Client: My target is the prebacteriocin of Lacticaseibacillus paracasei, or possibly one domain of it, and my binder is a nanobody.

Target: MGGKETRLFQAIDGAYNDAAVQSDDEIKRFLFESARQLARGDRFSYVAARLDGFITSYSQVHHFQYPSALEPVYKLVAGASMRARGGGGLSVWL

Starting nanobody: QVQLQESGGGLVQAGGSLRLSCAASGRTSIISAVGWFRQAPGKEREFVATIRWSDGSTYYTDSVKGRFTISRDNAKNTVYLQMNSLKPDDTAVYYCAAPILSGVDKTGPEYYLYWGQGTQVTVSS

Structure prediction before any mutation:
């Protein structure tokens, strides 16, 4: 796992153990699956794009609010879903 | 990225003792805890004990409490399971495992991503 994957993994772990996150099954499941993807070697850009999309969508549904424990995760992934679609250097599949 | 290797299994008479070791290697900085599980033939894999890497806190399943002690040596990235007063019902393959995420006392095997290959413990009557 590279340096950015490790930072993202650590941010996910911190958020997962937060009491507000633990009481929200939707967030808890998404964070767990994201950690699993990183641990099995999935690309950072893929995992980051999924997390960015999830946090953005969650925020929109919940009146632009989400548990503050997600902030370190969001700071690492913000904009990743747009970059993945925009395809700078990802032209083969996007 | 994390490899776990158990050792120390064997054949022992009821009432005897064994010490199992679980050596961790690879990207050990992501290991937050180590748990021991066991699986007897024809049964589901069951939780035995866990130790948190950061503070050494422990948790045991009821059937081993008072008989088994989990401990760690952070300098060697190794966890030990001291098994005393062994019973025939303790016969199983013992696995060490590391969870995906830290900070939880999780007894379900679904919370564990990294597994050793297992070591056989056989307790004769």
């Amino acid at each position: 796992m590279g340096g950015k994957e490790t930072r993202l993994f650590q941010a996910i772990d911190g958020a997962y153990n937060d009491a507000a996150v633990q009481s929200d099954d939707e967030i808890k499941r998404f964070l767990f699956e994201s950690a699993r993807q990183l641990a099995r070697g999935d690309r950072f850009s893929y995992v980051a794009a999924r997390l960015d999309g999830f946090i953005t969508s969650y925020s929109q549904v919940h009146h632009f609010q989400y548990p503050s424990a997600l902030e370190p995760v969001y700071k690492l992934v913000a904009g990743a879903s747009m970059r993945a679609r925009g395809g700078g250097g990802l032209s083969v599949w996007l | 990225q994390v490899q776990l290797q158990e050792s120390g299994g064997g054949l022992v008479q009821a009432g005897g003792s064994l010490r199992l070791s679980c050596a961790a290697s690879g990207r050990t900085s992501i290991i937050s805890a180590v748990g021991w599980f066991r699986q007897a033939p024809g049964k589901e894999r069951e939780f035995v004990a866990t130790i948190r890497w950061s503070d050494g806190s422990t948790y045991y399943t009821d059937s081993v409490k008072g008989r088994f002690t989990i401990s760690r040596d952070n300098a060697k990235n190794t966890v030990y399971l001291q098994m005393n007063s062994l019973k025939p019902d303790d016969t199983a393959v013992y696995y060490c495992a590391a969870p995906i995420l830290s900070g939880v006392d999780k007894t379900g095997p679904e919370y564990y991503l990294y597994w050793g290959q297992g070591t056989q413990v056989t307790v004769s009557s």

What is the site like?

Consultant: It is mostly helical, with hydrophobic residues such as F32 and A35 alongside polar D13 and N17, plus M1 in a loop. Numbering is sequential along each chain. All structures and binding changes here are computed, not measured. Each mutant is compared with the parent, the best design so far.

Client: Predict how S to Q at position 102, in CDR3, affects complex formation.

Consultant: It is predicted to be disfavoured. The binder's S102 hydrogen-bonds to target D13, and through its backbone to D13 and N17. Glutamine may fit that network less well, but the mutant has no reliable placement to inspect.

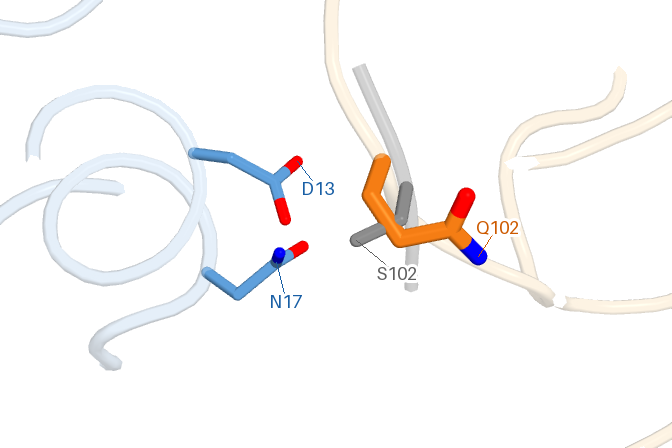
S to Q at position 102 near target D13 and N17, with the old side chain gray, the new orange and target residues blue. These views use one predicted model apiece and draw its polar contacts as dashes; some don't hold up in repeat predictions, and the text doesn't count them.

Client: Is S to K at position 102, G to S at 103 and L to V at 113 better, worse or the same?

Consultant: Worse, by prediction. In the parent, S102 bonds to target D13 and N17, G103 grazes N17 and L113 rests on A39. The mutant's position is uncertain, and no single edit can be blamed.

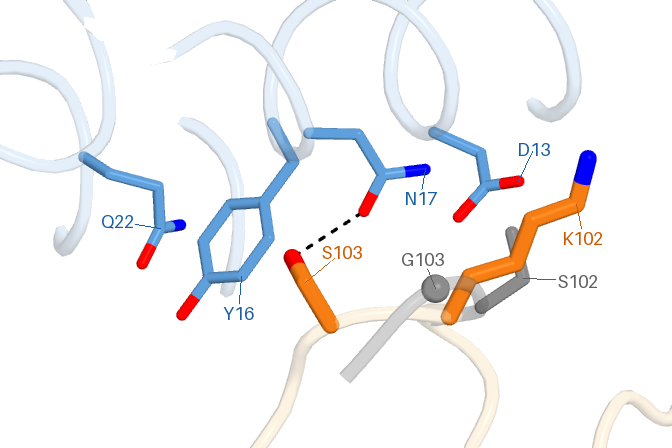
S to K at position 102 and G to S at 103, with target D13, Y16, N17 and Q22.

Client: Say whether A to S at position 33, in CDR1, raises binding.

Consultant: It doesn't; predicted binding is about flat. Neither side chain keeps steady contact with the target.

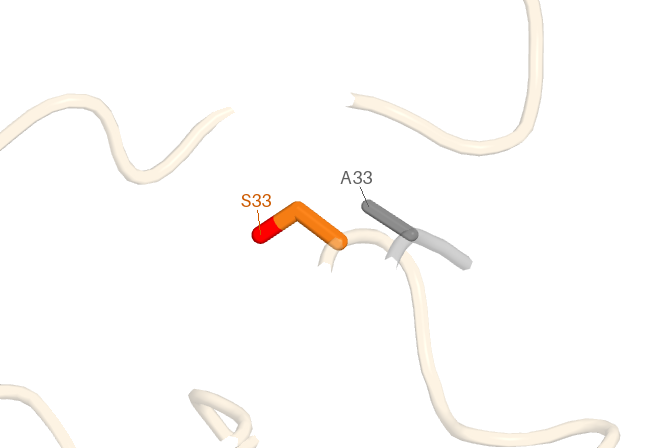
A to S at position 33, with no target residue near enough to draw.

Client: Would you expect Y to F at position 114 to destabilise the complex?

Consultant: No, predicted stability stays about the same. The tyrosine only brushes target A39 and the phenylalanine makes no lasting contact, so the hydroxyl seems dispensable.

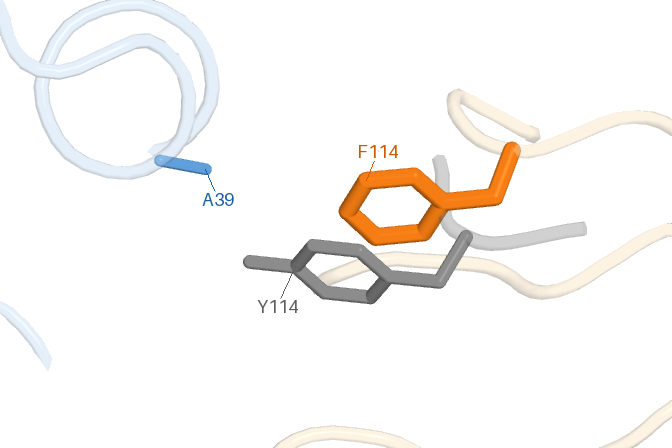
Y to F at position 114, with target A39.

Client: What is predicted for R to K at position 27, S to D at 102 and G to Y at 103?

Consultant: Complex formation is predicted to be disfavoured. The parent's R27 lies against target M1, while S102 and G103 face the D13 and N17 patch. Aspartate could repel D13 and tyrosine could crowd N17, but without a dependable pose these are inferences.

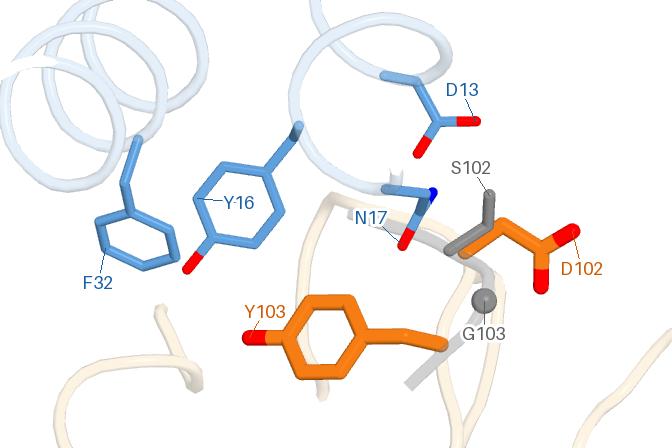
S to D at position 102 and G to Y at 103, with target D13, Y16, N17 and F32.

Client: How does S to T at position 102, L to V at 113 and Y to F at 114 compare?

Consultant: Better, in the prediction, and this becomes the parent. T102 keeps hydrogen bonds to target D13 and N17 and adds packing against D13, plausibly through its extra methyl. Position 113 shifts from A39 to R36, F114 skims A39, and the binder's I30 and I100 now reach A39. The edits share the credit.

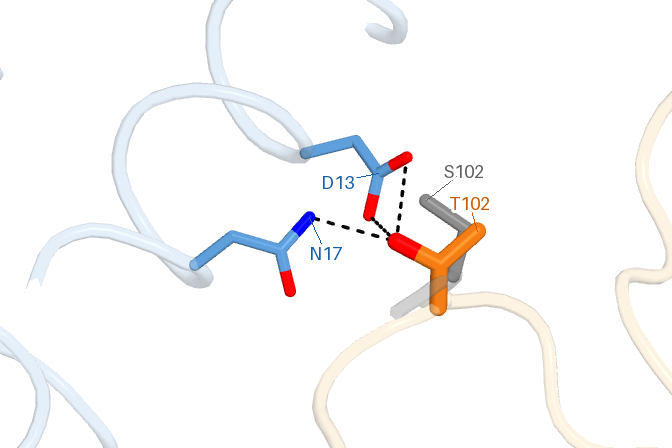
S to T at position 102, with target D13 and N17.

Client: Does L to A at position 101, T to L at 102 and G to Y at 103 raise binding?

Consultant: It doesn't; predicted binding falls sharply, with no trustworthy pose. The parent's L101 nestles among target D13, Y16, F32 and A35, a space alanine probably underfills. Leucine at 102 lacks threonine's bonding hydroxyl, and tyrosine might disturb the backbone bond from 103 to N17.

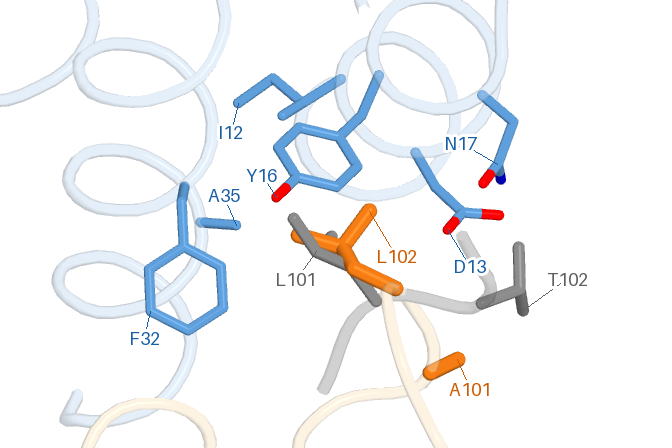
L to A at position 101 and T to L at 102, with target I12, D13, Y16, N17, F32 and A35.

Client: Would S to Y at position 32, L to F at 101 and V to L at 113 destabilise the complex?

Consultant: Yes, the predicted destabilisation is large, and the placement is unclear. The binder's S32 has no steady contact to lose, whereas V113 leans on target R36. Phenylalanine may be the wrong shape for L101's niche, though any of these larger side chains could contribute.

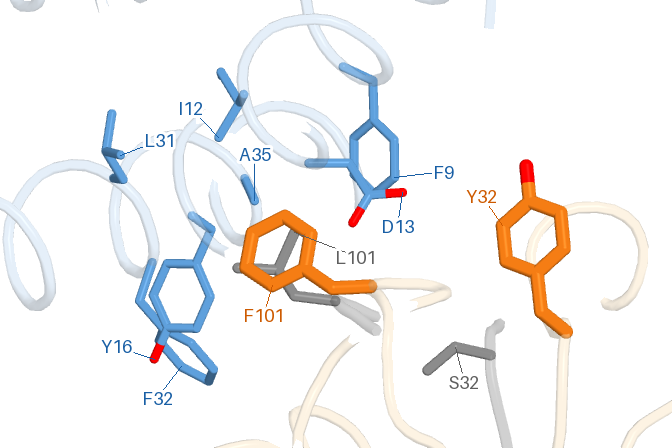
L to F at position 101 and S to Y at 32, with target F9, I12, D13, Y16, L31, F32 and A35.

Client: Predict the effect of E to V at position 110, Y to P at 111 and V to I at 113.

Consultant: Complex formation is predicted to be strongly disfavoured, with no convincing arrangement. In the parent, E110 grazes target F32, Y111 lies against it and V113 meets R36. Proline removes an aromatic ring and could reshape CDR3, making it a suspect.

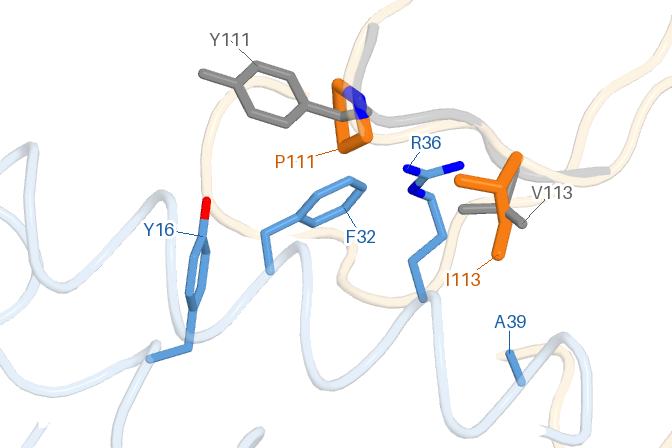
V to I at position 113 and Y to P at 111, overlaid on the parent's pose, with target Y16, F32, R36 and A39.

Client: Is I to D at position 100 better, worse or the same?

Consultant: Far worse, as modelled, and the mutant cannot be placed reliably. I100 sits against target F9, A35, R36 and A39. Burying a charge on that largely nonpolar surface is probably costly, even with R36 nearby.

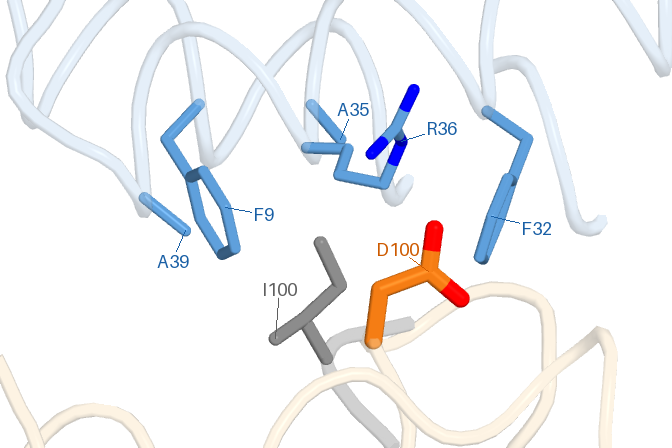
I to D at position 100, overlaid on the parent's pose, with target F9, F32, A35, R36 and A39.

Client: Say whether R to K at position 27, T to K at 102 and K to V at 106 raises binding.

Consultant: It does, by a large predicted margin, giving a new parent. K102 keeps the backbone bond to target D13 and trades threonine's other hydrogen bonds for a salt bridge with D13. K27 sits more firmly on M1, while 106 stays out of contact. The binder's I100 also gains target F32, and L101 gains F9. The charge pairing is a plausible cause, but K102 also appears in an earlier losing mutant, so context seems to matter.

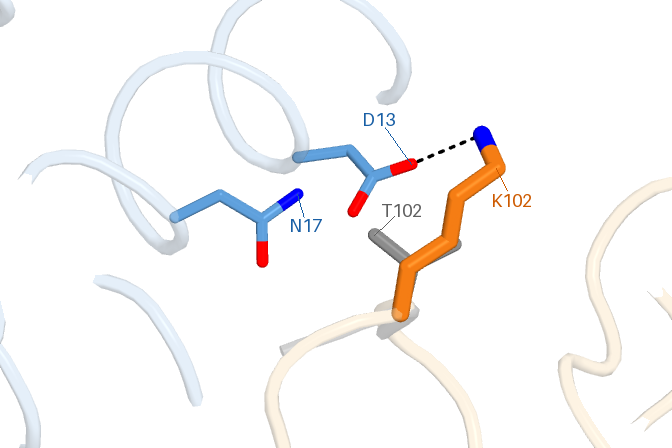
T to K at position 102, with target D13 and N17.

Client: Would you expect I to H at position 30, L to Q at 101 and Y to F at 111 to destabilise the complex?

Consultant: Yes, severely in the prediction, leaving the pose unresolved. The parent's I30 touches target M1, F9 and A39, L101 fits among F9, I12, D13, Y16, F32 and A35, and Y111 meets F32. More polar side chains at 30 and 101 probably suit these greasy surfaces poorly.

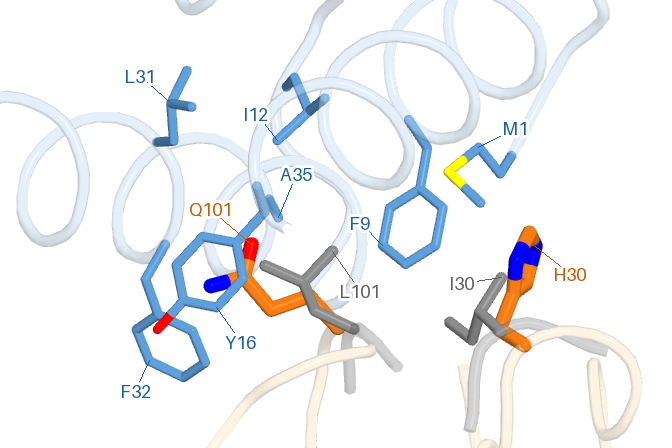
L to Q at position 101 and I to H at 30, overlaid on the parent's pose, with target M1, F9, I12, Y16, L31, F32 and A35.

Client: What does G to S at position 103 do to complex formation?

Consultant: It is predicted to favour it, and the edit is carried forward. Glycine offers only a backbone bond to target N17; serine hydrogen-bonds to N17 and also rests against Y16. This time the edit stands alone, so the gain is its own in this parent.

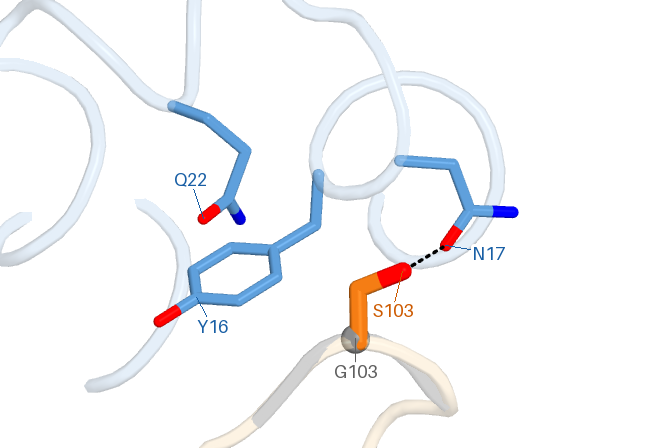
G to S at position 103, with target Y16, N17 and Q22.

Client: Is S to G at position 57, in CDR2, better, worse or the same?

Consultant: About the same, by prediction, so the parent stays. Neither residue steadily touches the target.

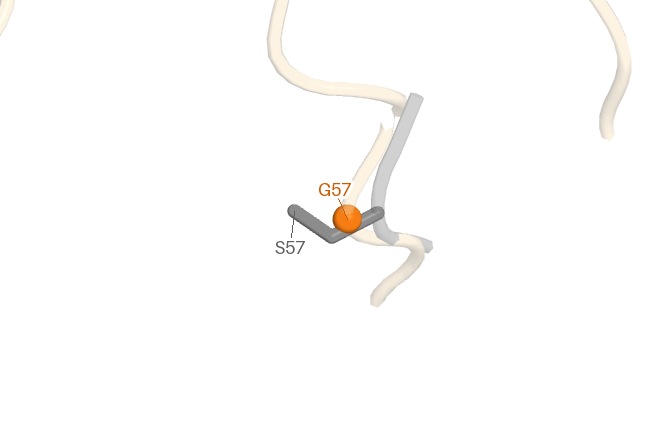
S to G at position 57, with no target residue near enough to draw.

Client: Does K to L at position 27, S to A at 32 and A to S at 33 raise binding?

Consultant: It doesn't; predicted binding drops steeply. L27 only brushes target M1, where K27 sits snugly, and the binder's 32 and 33 remain out of contact. That hardly explains so large a loss.

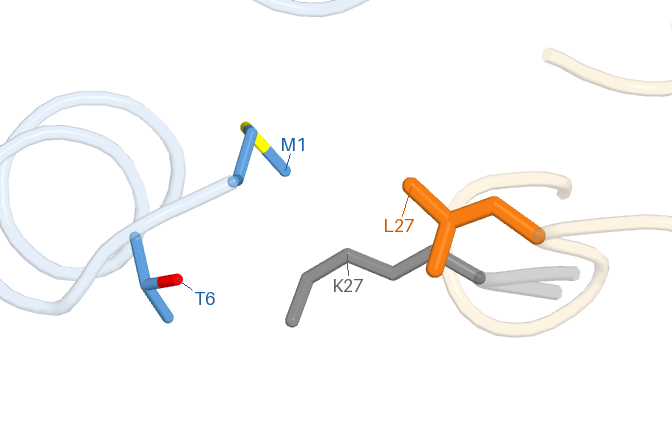
K to L at position 27, with target M1 and T6.

Client: Would K to L at position 27, S to A at 32 and P to E at 109 destabilise the complex?

Consultant: No, predicted stability is about unchanged. L27 holds the contact with target M1, and 32 and 109 make no steady contacts. The shared edits can thus be tolerated. The previous loss may involve S33 in combination, or E109 may compensate here; the contacts don't say.

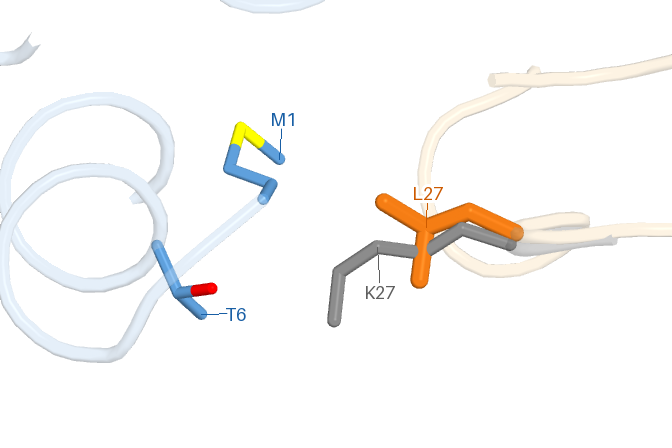
K to L at position 27, with target M1 and T6.

Client: Which design is best overall?

Consultant: The parent that gained S103. It carries K27, K102, S103, V106, V113 and F114, and is predicted to bind far better than the start, with a confidently modelled interface.

Final nanobody: QVQLQESGGGLVQAGGSLRLSCAASGKTSIISAVGWFRQAPGKEREFVATIRWSDGSTYYTDSVKGRFTISRDNAKNTVYLQMNSLKPDDTAVYYCAAPILKSVDVTGPEYYVFWGQGTQVTVSS

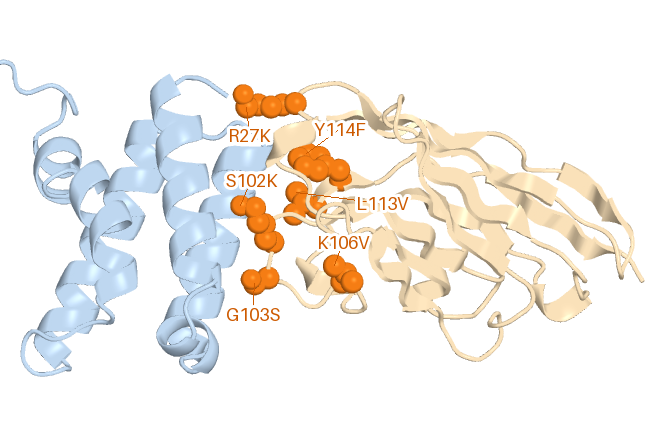
The final complex, with the target pale blue, the binder pale orange and side chains that differ from the start as orange spheres.

Client: So what does this target want?

Consultant: The predictions favour an aliphatic core in CDR3: I100 against target F9, F32, A35, R36 and A39, and L101 reaching toward I12 and Y16. Beside it they favour, in this background, lysine at 102 to pair with D13 and a small polar serine at 103 for N17 and Y16. Around the edge, the binder's V104 and Y111 cover target F32, V113 meets R36, F114 meets A39, and Q1, K27 and I30 gather at M1.

They argue against aspartate at 100 and, in the starting background, glutamine at 102. Less certainly, since those edits come in groups, they discourage replacing L101, acid or leucine at 102, tyrosine at 103, proline at 111 and histidine at 30.